Mutating an antibody Fv against a putative exported protein from Yersinia

The target, a Yersinia putative exported protein or possibly one domain of it: MAQPYAQEITRAQSLNLQKVGTVSAQVFGSPMDIEAEIKRRANASGAPYYLIIMMSDSVYPGIWYANALLYK

The starting Fv, with heavy chain (HC) and light chain (LC) each numbered sequentially: VH: EVQLVESGGGLVQPGGSLRLSCAASGFTFSNYAIHWVRQAPGKGLEWVARIRTSSGETRYADSVKGRFTISADTSKNTAYLQMNSLRAEDTAVYYCAKLIDIRDDDLSNVWGQGTLVTVSS VL: DIQMTQSPSSLSASVGDRVTITCRASQDISLRKNNGLAWYQQKPGKAPKLLIYWGDILESGVPSRFSGSGSGTDFTLTISSLQPEDFATYYCQQIKKLPWTFGQGTKVEIK

Here is the predicted structure of the unmutated complex.
Amino acid sequence: MAQPYAQEITRAQSLNLQKVGTVSAQVFGSPMDIEAEIKRRANASGAPYYLIIMMSDSVYPGIWYANALLYK
Amino acid sequence: EVQLVESGGGLVQPGGSLRLSCAASGFTFSNYAIHWVRQAPGKGLEWVARIRTSSGETRYADSVKGRFTISADTSKNTAYLQMNSLRAEDTAVYYCAKLIDIRDDDLSNVWGQGTLVTVSS
Amino acid sequence: DIQMTQSPSSLSASVGDRVTITCRASQDISLRKNNGLAWYQQKPGKAPKLLIYWGDILESGVPSRFSGSGSGTDFTLTISSLQPEDFATYYCQQIKKLPWTFGQGTKVEIK
């Protein structure tokens, strides 16, 4: 397997890591679509770990917004 | 880093008008909203209005709808709050702010230092 | 509109005490991964300062003695060991839907 991309982590796992930034995203679709886009942006950041801290379509149903913290 | 500076507060009689300005600096990207939040003397915080800088979309609290108009001039990095038909209950410190918002693509929270508006006879 | 009810309205505590402040939303303000809630500290003559967002995420530069907990409609801000600089008024805010609404505030006085 090629070098792994950014790994989604839990809050507990983040406690031993250094926060290095944030990413945000929006997509039309499903919860899986916004999760994929956040992973793509985390990969592009170069950080090895990310934690999704918000995910919602409450503003416009079917348009998903998310934020993640980046860790190393 | 985003900085926000309010100006234009002062003393005005009931029924009068004022325009507040909120000068922004330190922008690093585009999709966010500017809010006005006010605080009457000795009271809590009350959200007043929002403009989304990219689209010009506006929203208002019911207490000010029809009397206040929020706008932005992106060429000057400045938002405005035009306040008409002022009432004694509009007396407050007015803050402009970038708040945490579901739709925003950055997580910064920035407040100006506030400008006092006093509506009194 | 979502009403935010904060308690107590004021409290006095000594340096080193554990302080808790509660905030109740009139409707569920949960999001898929967290909650649409923020906590602010405000000192006299100053703008509010963000402490906690999305219910439990500590803002950069905020001391780790501050923490947020709760979900749904019931939320708590905790100061694990009160310091002299924590004398201030604290506000919760819901950030799930407009209009943004704030709690009435809790004034924390140091004995």

All structures and binding effects here were predicted from modelled interfaces, and none was measured.

Trial 1. The variant with HC L107I and LC I57R was evaluated against the starting design, and the predicted verdict was strongly detrimental. HC L107, in CDR-H3, had rested against target strand residues T22 and N67, and LC I57, in CDR-L2, against target I53. The variant could not be placed reliably on the target. Either branching nearer the backbone or putting a charge beside I53 may have spoiled the fit.

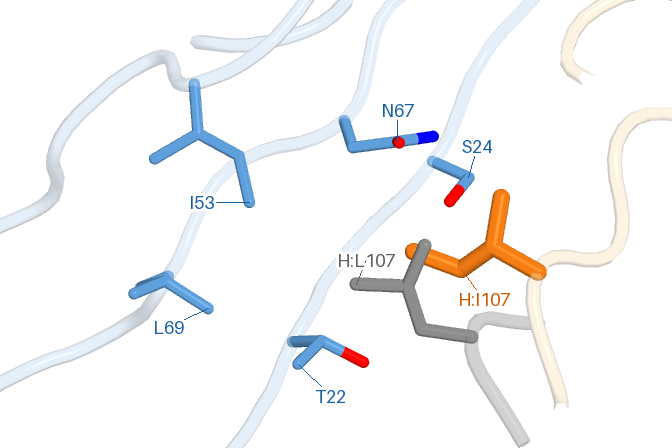
HC L107I, overlaid on the earlier pose near target T22 and N67, with the old side chain gray, the new one orange and target residues blue. Only one of the repeated predictions is pictured each time, with dashes for its possible hydrogen bonds; the discussion ignores those that don't recur across predictions.

Trial 2. The HC D106T and LC L31I mutations severely compromised predicted affinity. HC D106 had only grazed target S24, while LC L31, in CDR-L1, lay against target M54. No dependable pose emerged. Both replacements are beta-branched and might have constrained their loops, but the cause remained unclear.

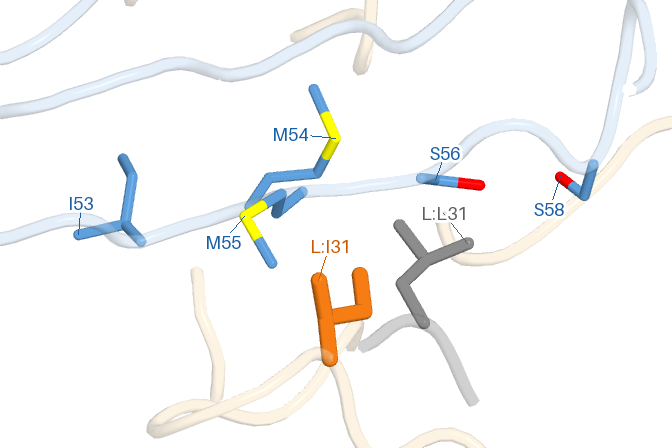
LC L31I beside target I53, M54 and M55.

Trial 3. With HC I102L and LC N34A, predicted binding was worse than for the incumbent, still the starting design. HC I102 had contacted target M54, V59 and Y65; leucine kept the first two but lost Y65. LC A34 met target M54, where asparagine had merely brushed I53. HC L107 also left target T22, and LC Y53 left target I53, suggesting a looser fit despite the conserved hydrophobicity at HC 102.

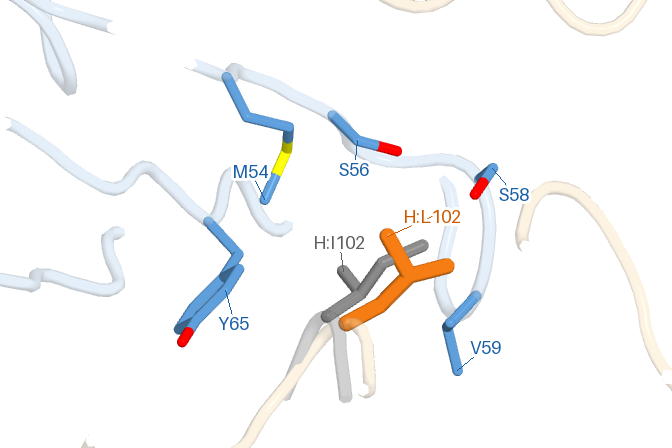
HC I102L among target M54, V59 and Y65.

Trial 4. What LC Y53F and LC W54Q did, basically, was cut predicted binding sharply. Framework residue LC Y53 had leaned on target I53. LC W54, in CDR-L2, had covered target I53 and M54 and hydrogen-bonded to N67. The variant had no trustworthy pose. Losing the indole, which offers both a broad nonpolar face and a hydrogen-bond donor, seemed more costly than losing a hydroxyl.

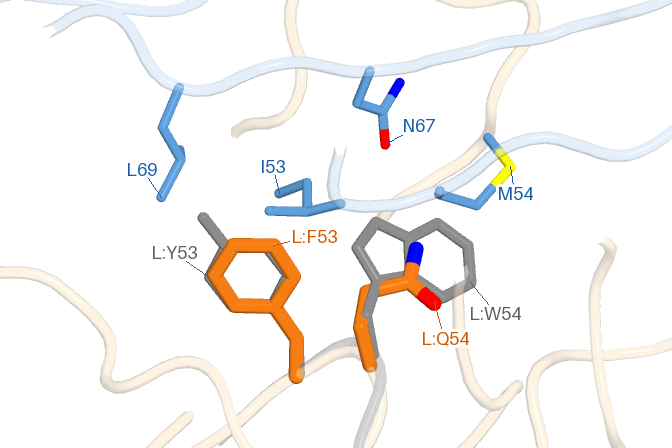
LC W54Q and LC Y53F, overlaid on the earlier pose near target I53, M54 and N67.

Trial 5. The verdict on HC L107R with LC L58R was a large predicted loss. The first mutation put a long, charged side chain where leucine had fitted against target T22 and N67. The second changed a CDR-L2 residue with no persistent target contact. With no reliable complex to inspect, I could only suspect the direct contact at HC 107.

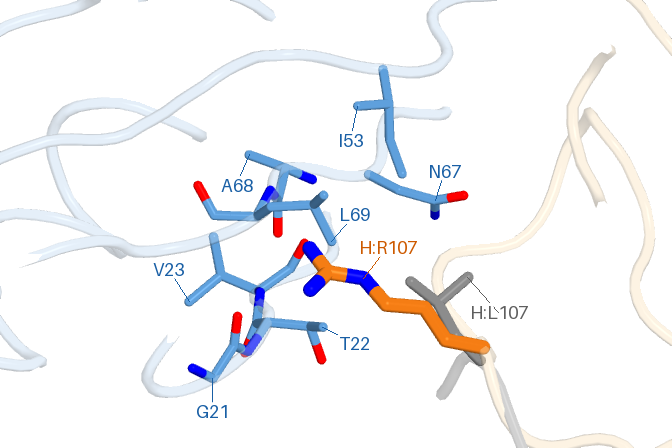
HC L107R, overlaid on the earlier pose near target T22, N67 and L69.

Trial 6. The HC L107V and LC D56S mutations greatly weakened predicted affinity, and the pose was again uncertain. Valine may have been too short to reach target T22 and N67, while serine removed a CDR-L2 carboxylate at the edge of target R11. Isoleucine, arginine and valine had now all fared badly at HC 107, suggesting a need for leucine's shape, although each came with another mutation.

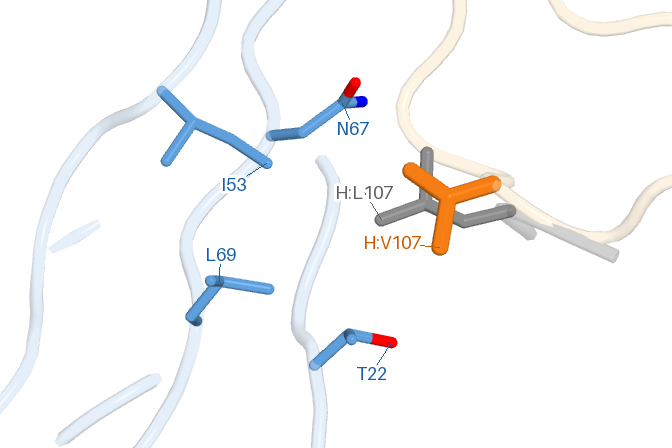
HC L107V, overlaid on the earlier pose near target T22 and N67.

Trial 7. Against the incumbent, HC D105S with LC K96S was predicted to bind less well. The original residues had only skimmed target S24 and S58, respectively, and each serine position now made a hydrogen bond involving backbone to the same partner. LC Y53, however, lost target I53. Exposed hydrogen bonds compete with water, so the new ones may have added little.

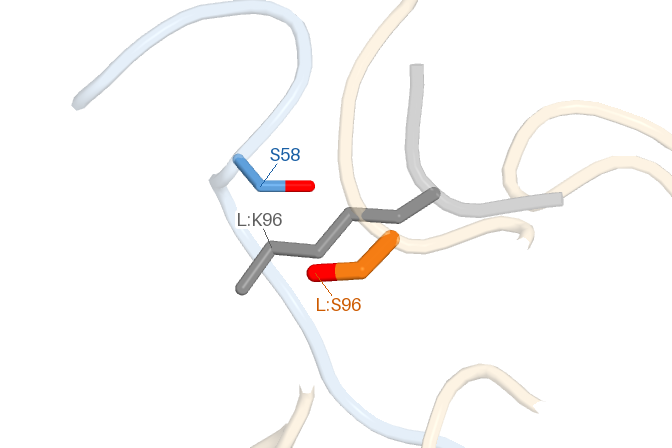
LC K96S beside target S58.

Trial 8. In essence, LC L31M and LC R32I boosted predicted binding, and this variant became the incumbent. LC M31 only brushed target M54, M55 and S56, where leucine had rested on M54. LC I32 kept arginine's contacts with target M55 and W64 but lost P31 and the backbone hydrogen bond with M55. Target R11 gained a backbone hydrogen bond from LC K33 and contact with LC D56. Removing a charge from beside M55 and W64 may have helped, as may the resettling around R11.

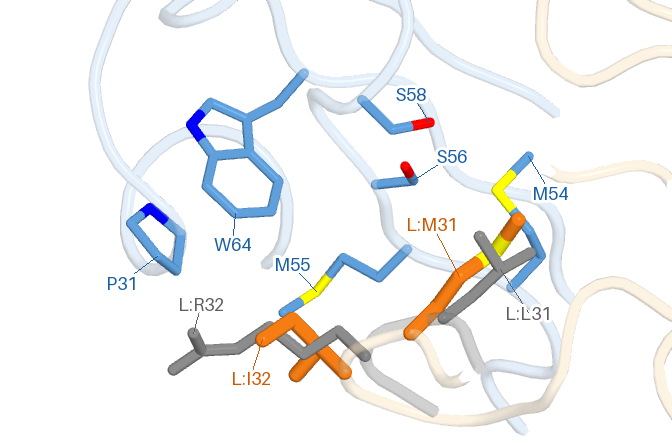
LC R32I and LC L31M near target M54, M55 and W64.

Trial 9. The variant with LC Y53M and LC S60F was judged detrimental to predicted binding. Methionine lost the tyrosine's contact with target I53, and phenylalanine lost the serine's faint contact with target K19. A new hydrogen bond from LC N34 to the backbone of target I53 apparently did not compensate. A rigid ring at LC 53 may meet that surface better than a flexible chain.

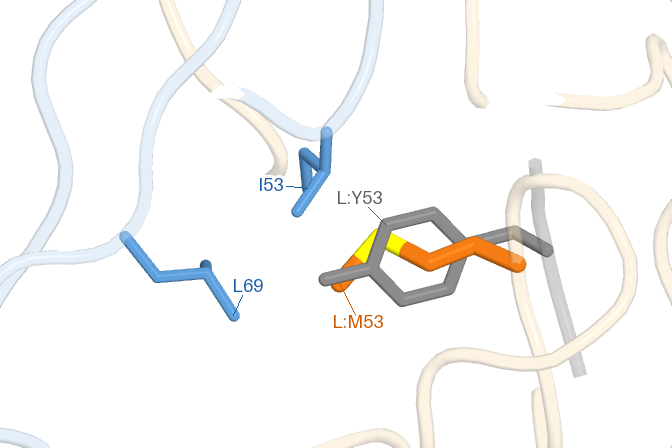
LC Y53M near target I53 and L69.

Trial 10. The LC I57Q and LC L58Q mutations lowered predicted affinity. In the incumbent, LC I57 touched target I53 and L69; glutamine kept only I53. LC 58 stayed marginal to target K19. Hydrogen bonds appeared from HC R103 to target Y65 and from LC N34 to the target I53 backbone, but LC D56 lost its contact with target R11. A polar amide was probably a poor cover for two aliphatic side chains.

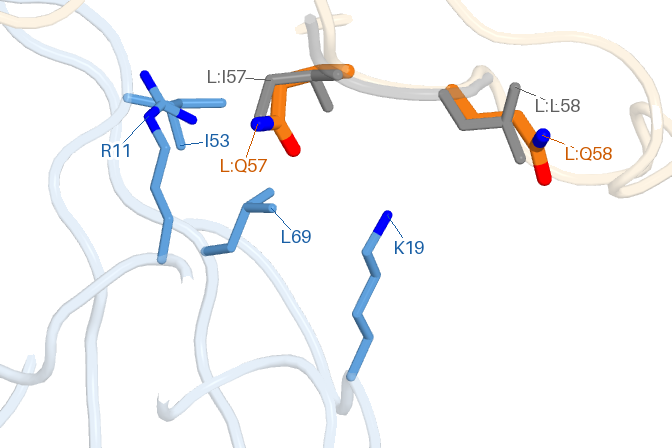
LC I57Q and LC L58Q near target K19, I53 and L69.

Trial 11. With HC R103Y and LC Y53F, predicted binding was better than the incumbent's, and both were carried forward. HC R103 had contacted target V59, Y60 and Y65, hydrogen-bonding to Y60. Tyrosine kept those neighbours, added Q26 and I63, and hydrogen-bonded to the backbone of Y60 and I63. HC R59 and HC D104 gained hydrogen bonds to target Y60 and Y65, respectively, although HC I102 left target M54 and bonds to target S24 and R11 disappeared. LC F53 only grazed target I53, so the broader CDR-H3 contact was the likelier benefit. Phenylalanine's tolerance here also pointed to LC W54Q as the problem in trial 4.

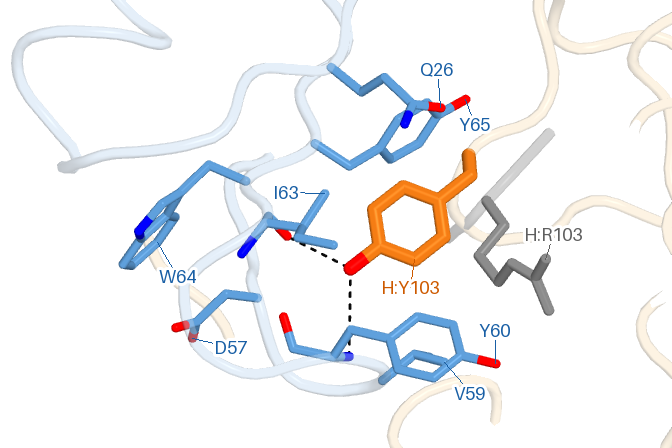
HC R103Y among target Q26, V59, Y60, I63 and Y65.

Trial 12. The net effect of LC K97N and LC W100L was a steep fall in predicted binding. These CDR-L3 residues had just brushed target S58 and V59, respectively, and neither replacement held a contact. HC Y103 lost target Q26 and its bond to the Y60 backbone, and HC R59 lost its bond to Y60. HC I102 gained target M54, and LC K33 gained I52 and M55. The tryptophan may have been supporting CDR-H3 from the junction between the chains.

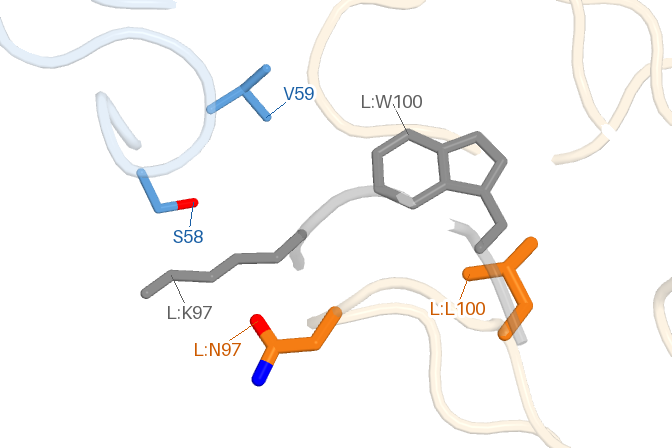
LC K97N and LC W100L near target S58 and V59.

Trial 13. The variant with HC Y103Q and LC I32Y was predicted to be beneficial and became the incumbent. HC Q103 kept only target V59 and Y65, and HC D104 and LC K96 lost their bonds to target Y65 and S58. LC Y32 added target P31 while keeping M55, W64 and the backbone bond with M55, which isoleucine also made in the preceding incumbent. LC K33 settled against target I52 and M55 and formed its own backbone bond with M55. A better-seated CDR-L1, with a ring against proline and tryptophan, plausibly outweighed the CDR-H3 losses.

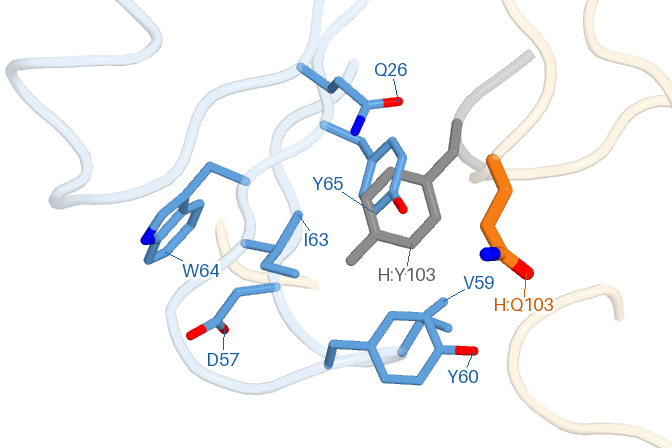
HC Y103Q near target V59, Y60 and Y65.

Trial 14. The LC Y32F and LC W54K mutations badly compromised predicted affinity and left no credible pose. Phenylalanine retained the ring that had faced target P31, M55 and W64, whereas lysine replaced the indole over target I53, M54 and N67 with a flexible cation. As in trial 4, I suspected the missing tryptophan, though the tyrosine hydroxyl was never tested alone.

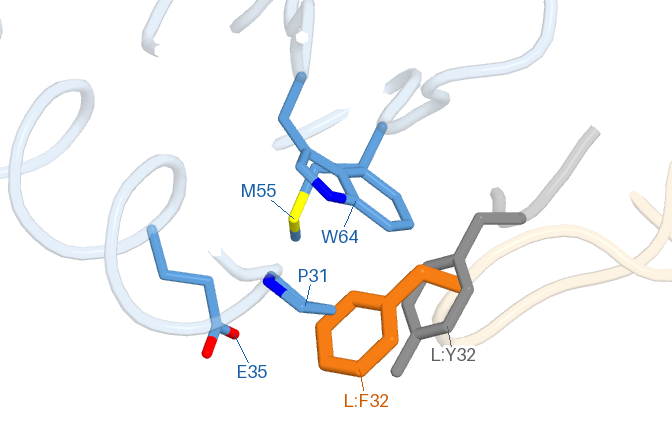
LC Y32F near target P31, M55 and W64.

Trial 15. Compared with the incumbent, HC D105S with LC I57S was predicted to be worse. HC S105 again made a backbone hydrogen bond to target S24, and LC S57 traded contact with target I53 for a hydrogen bond to R11. LC K33 gained a salt bridge to target E35 but left I52, and LC S60 lost its bond to target K19. Polar gains apparently failed to replace nonpolar contact, consistent with the other substitutions at LC 57.

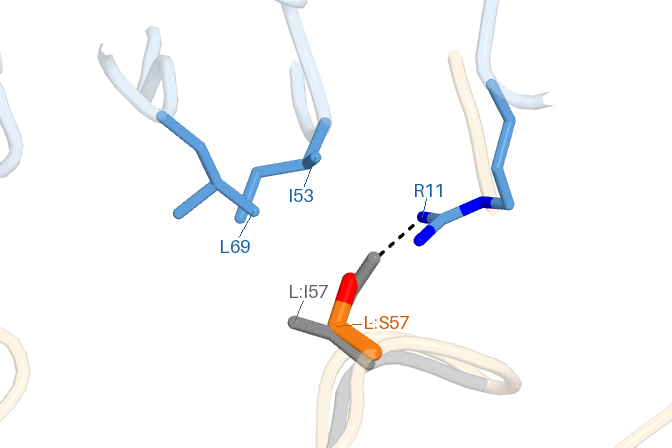
LC I57S near target R11, I53 and L69.

Trial 16. What HC I102R and LC S60K did was greatly reduce predicted binding. Arginine kept target V59, reached M54 and hydrogen-bonded to S56 and S58, but gave up Y65. LC K60 lost the serine's bond to target K19, perhaps through charge repulsion. CDR-L1 also rearranged: LC N34 met target I53 and M54, LC M31 left M54, and LC K33 exchanged its backbone bond with target M55 for the E35 salt bridge.

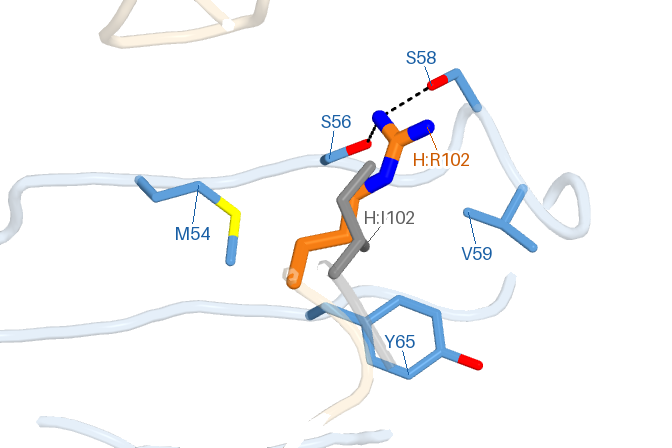
HC I102R among target S56, S58, V59 and Y65.

Trial 17. For HC I102V with HC D106H, the predicted verdict was strongly detrimental. Valine kept target V59 and Y65 and added M54, so losing Y65 could not explain every setback at HC 102. Histidine lost the aspartate's slight contact with target S24, while HC D105 gained a backbone bond there. LC K33 again swapped target M55 backbone pairing for E35. These contacts did not explain so large a drop.

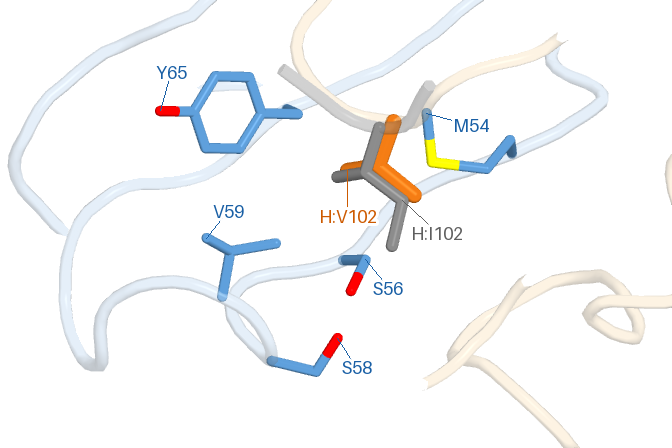
HC I102V near target M54, V59 and Y65.

Trial 18. The LC Y32R and LC D56E mutations reduced predicted affinity. Arginine kept all of tyrosine's contacts, and glutamate kept the salt bridge to target R11 while adding closer contact and a backbone hydrogen bond. HC I102 and HC D105 gained contacts with target M54 and S24, respectively. Yet LC K33 once more traded its target M55 backbone bond for E35, and LC S60 lost target K19. As trial 8 had suggested, an uncharged side chain may suit LC 32 better.

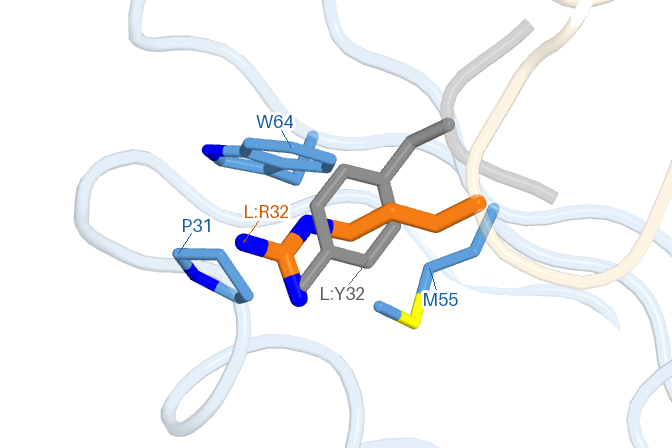
LC Y32R beside target P31, M55 and W64.

The best design came from trial 13 and differed from the start by HC R103Q and LC L31M, R32Y and Y53F. Its interface was confidently modelled, and it was predicted to bind far better than the starting Fv.

Its sequence: VH: EVQLVESGGGLVQPGGSLRLSCAASGFTFSNYAIHWVRQAPGKGLEWVARIRTSSGETRYADSVKGRFTISADTSKNTAYLQMNSLRAEDTAVYYCAKLIDIQDDDLSNVWGQGTLVTVSS VL: DIQMTQSPSSLSASVGDRVTITCRASQDISMYKNNGLAWYQQKPGKAPKLLIFWGDILESGVPSRFSGSGSGTDFTLTISSLQPEDFATYYCQQIKKLPWTFGQGTKVEIK

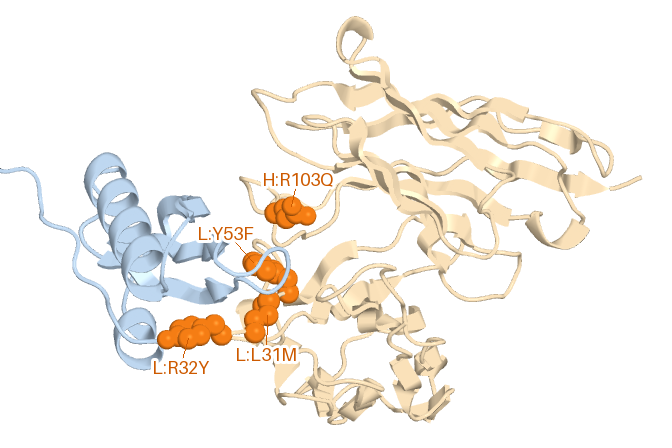
The final complex, with the target pale blue, the binder pale orange and side chains that differ from the start as orange spheres.

Every trial paired two mutations, so preferences at single positions remained inferences. The predictions favored nonpolar cover over the target's I52 to M55 strand: tryptophan at LC 54, which also hydrogen-bonded to N67, a ring at LC 53, isoleucine at LC 57 and methionine at LC 31. They favored an uncharged residue at LC 32, tyrosine in the best design, against target P31, M55 and W64, with LC 32 and 33 both bonded to the M55 backbone.

In CDR-H3, they favored isoleucine at HC 102 against target V59 and Y65, and leucine at HC 107 against T22 and N67. HC 103 accepted tyrosine or glutamine. At the rim, the preferred design kept LC D56 opposite target R11 and the small LC S60 opposite K19.

The predictions argued against polar or charged replacements at HC 102, HC 107, LC 54 and LC 57, and even against aliphatic swaps at those two HC positions. Changing the lightly contacting HC D106 or LC W100 also looked risky. Extra polar contacts, including the salt bridge to target E35, repeatedly appeared in variants predicted to bind less well, and seemed a poor exchange for nonpolar fit and backbone pairing.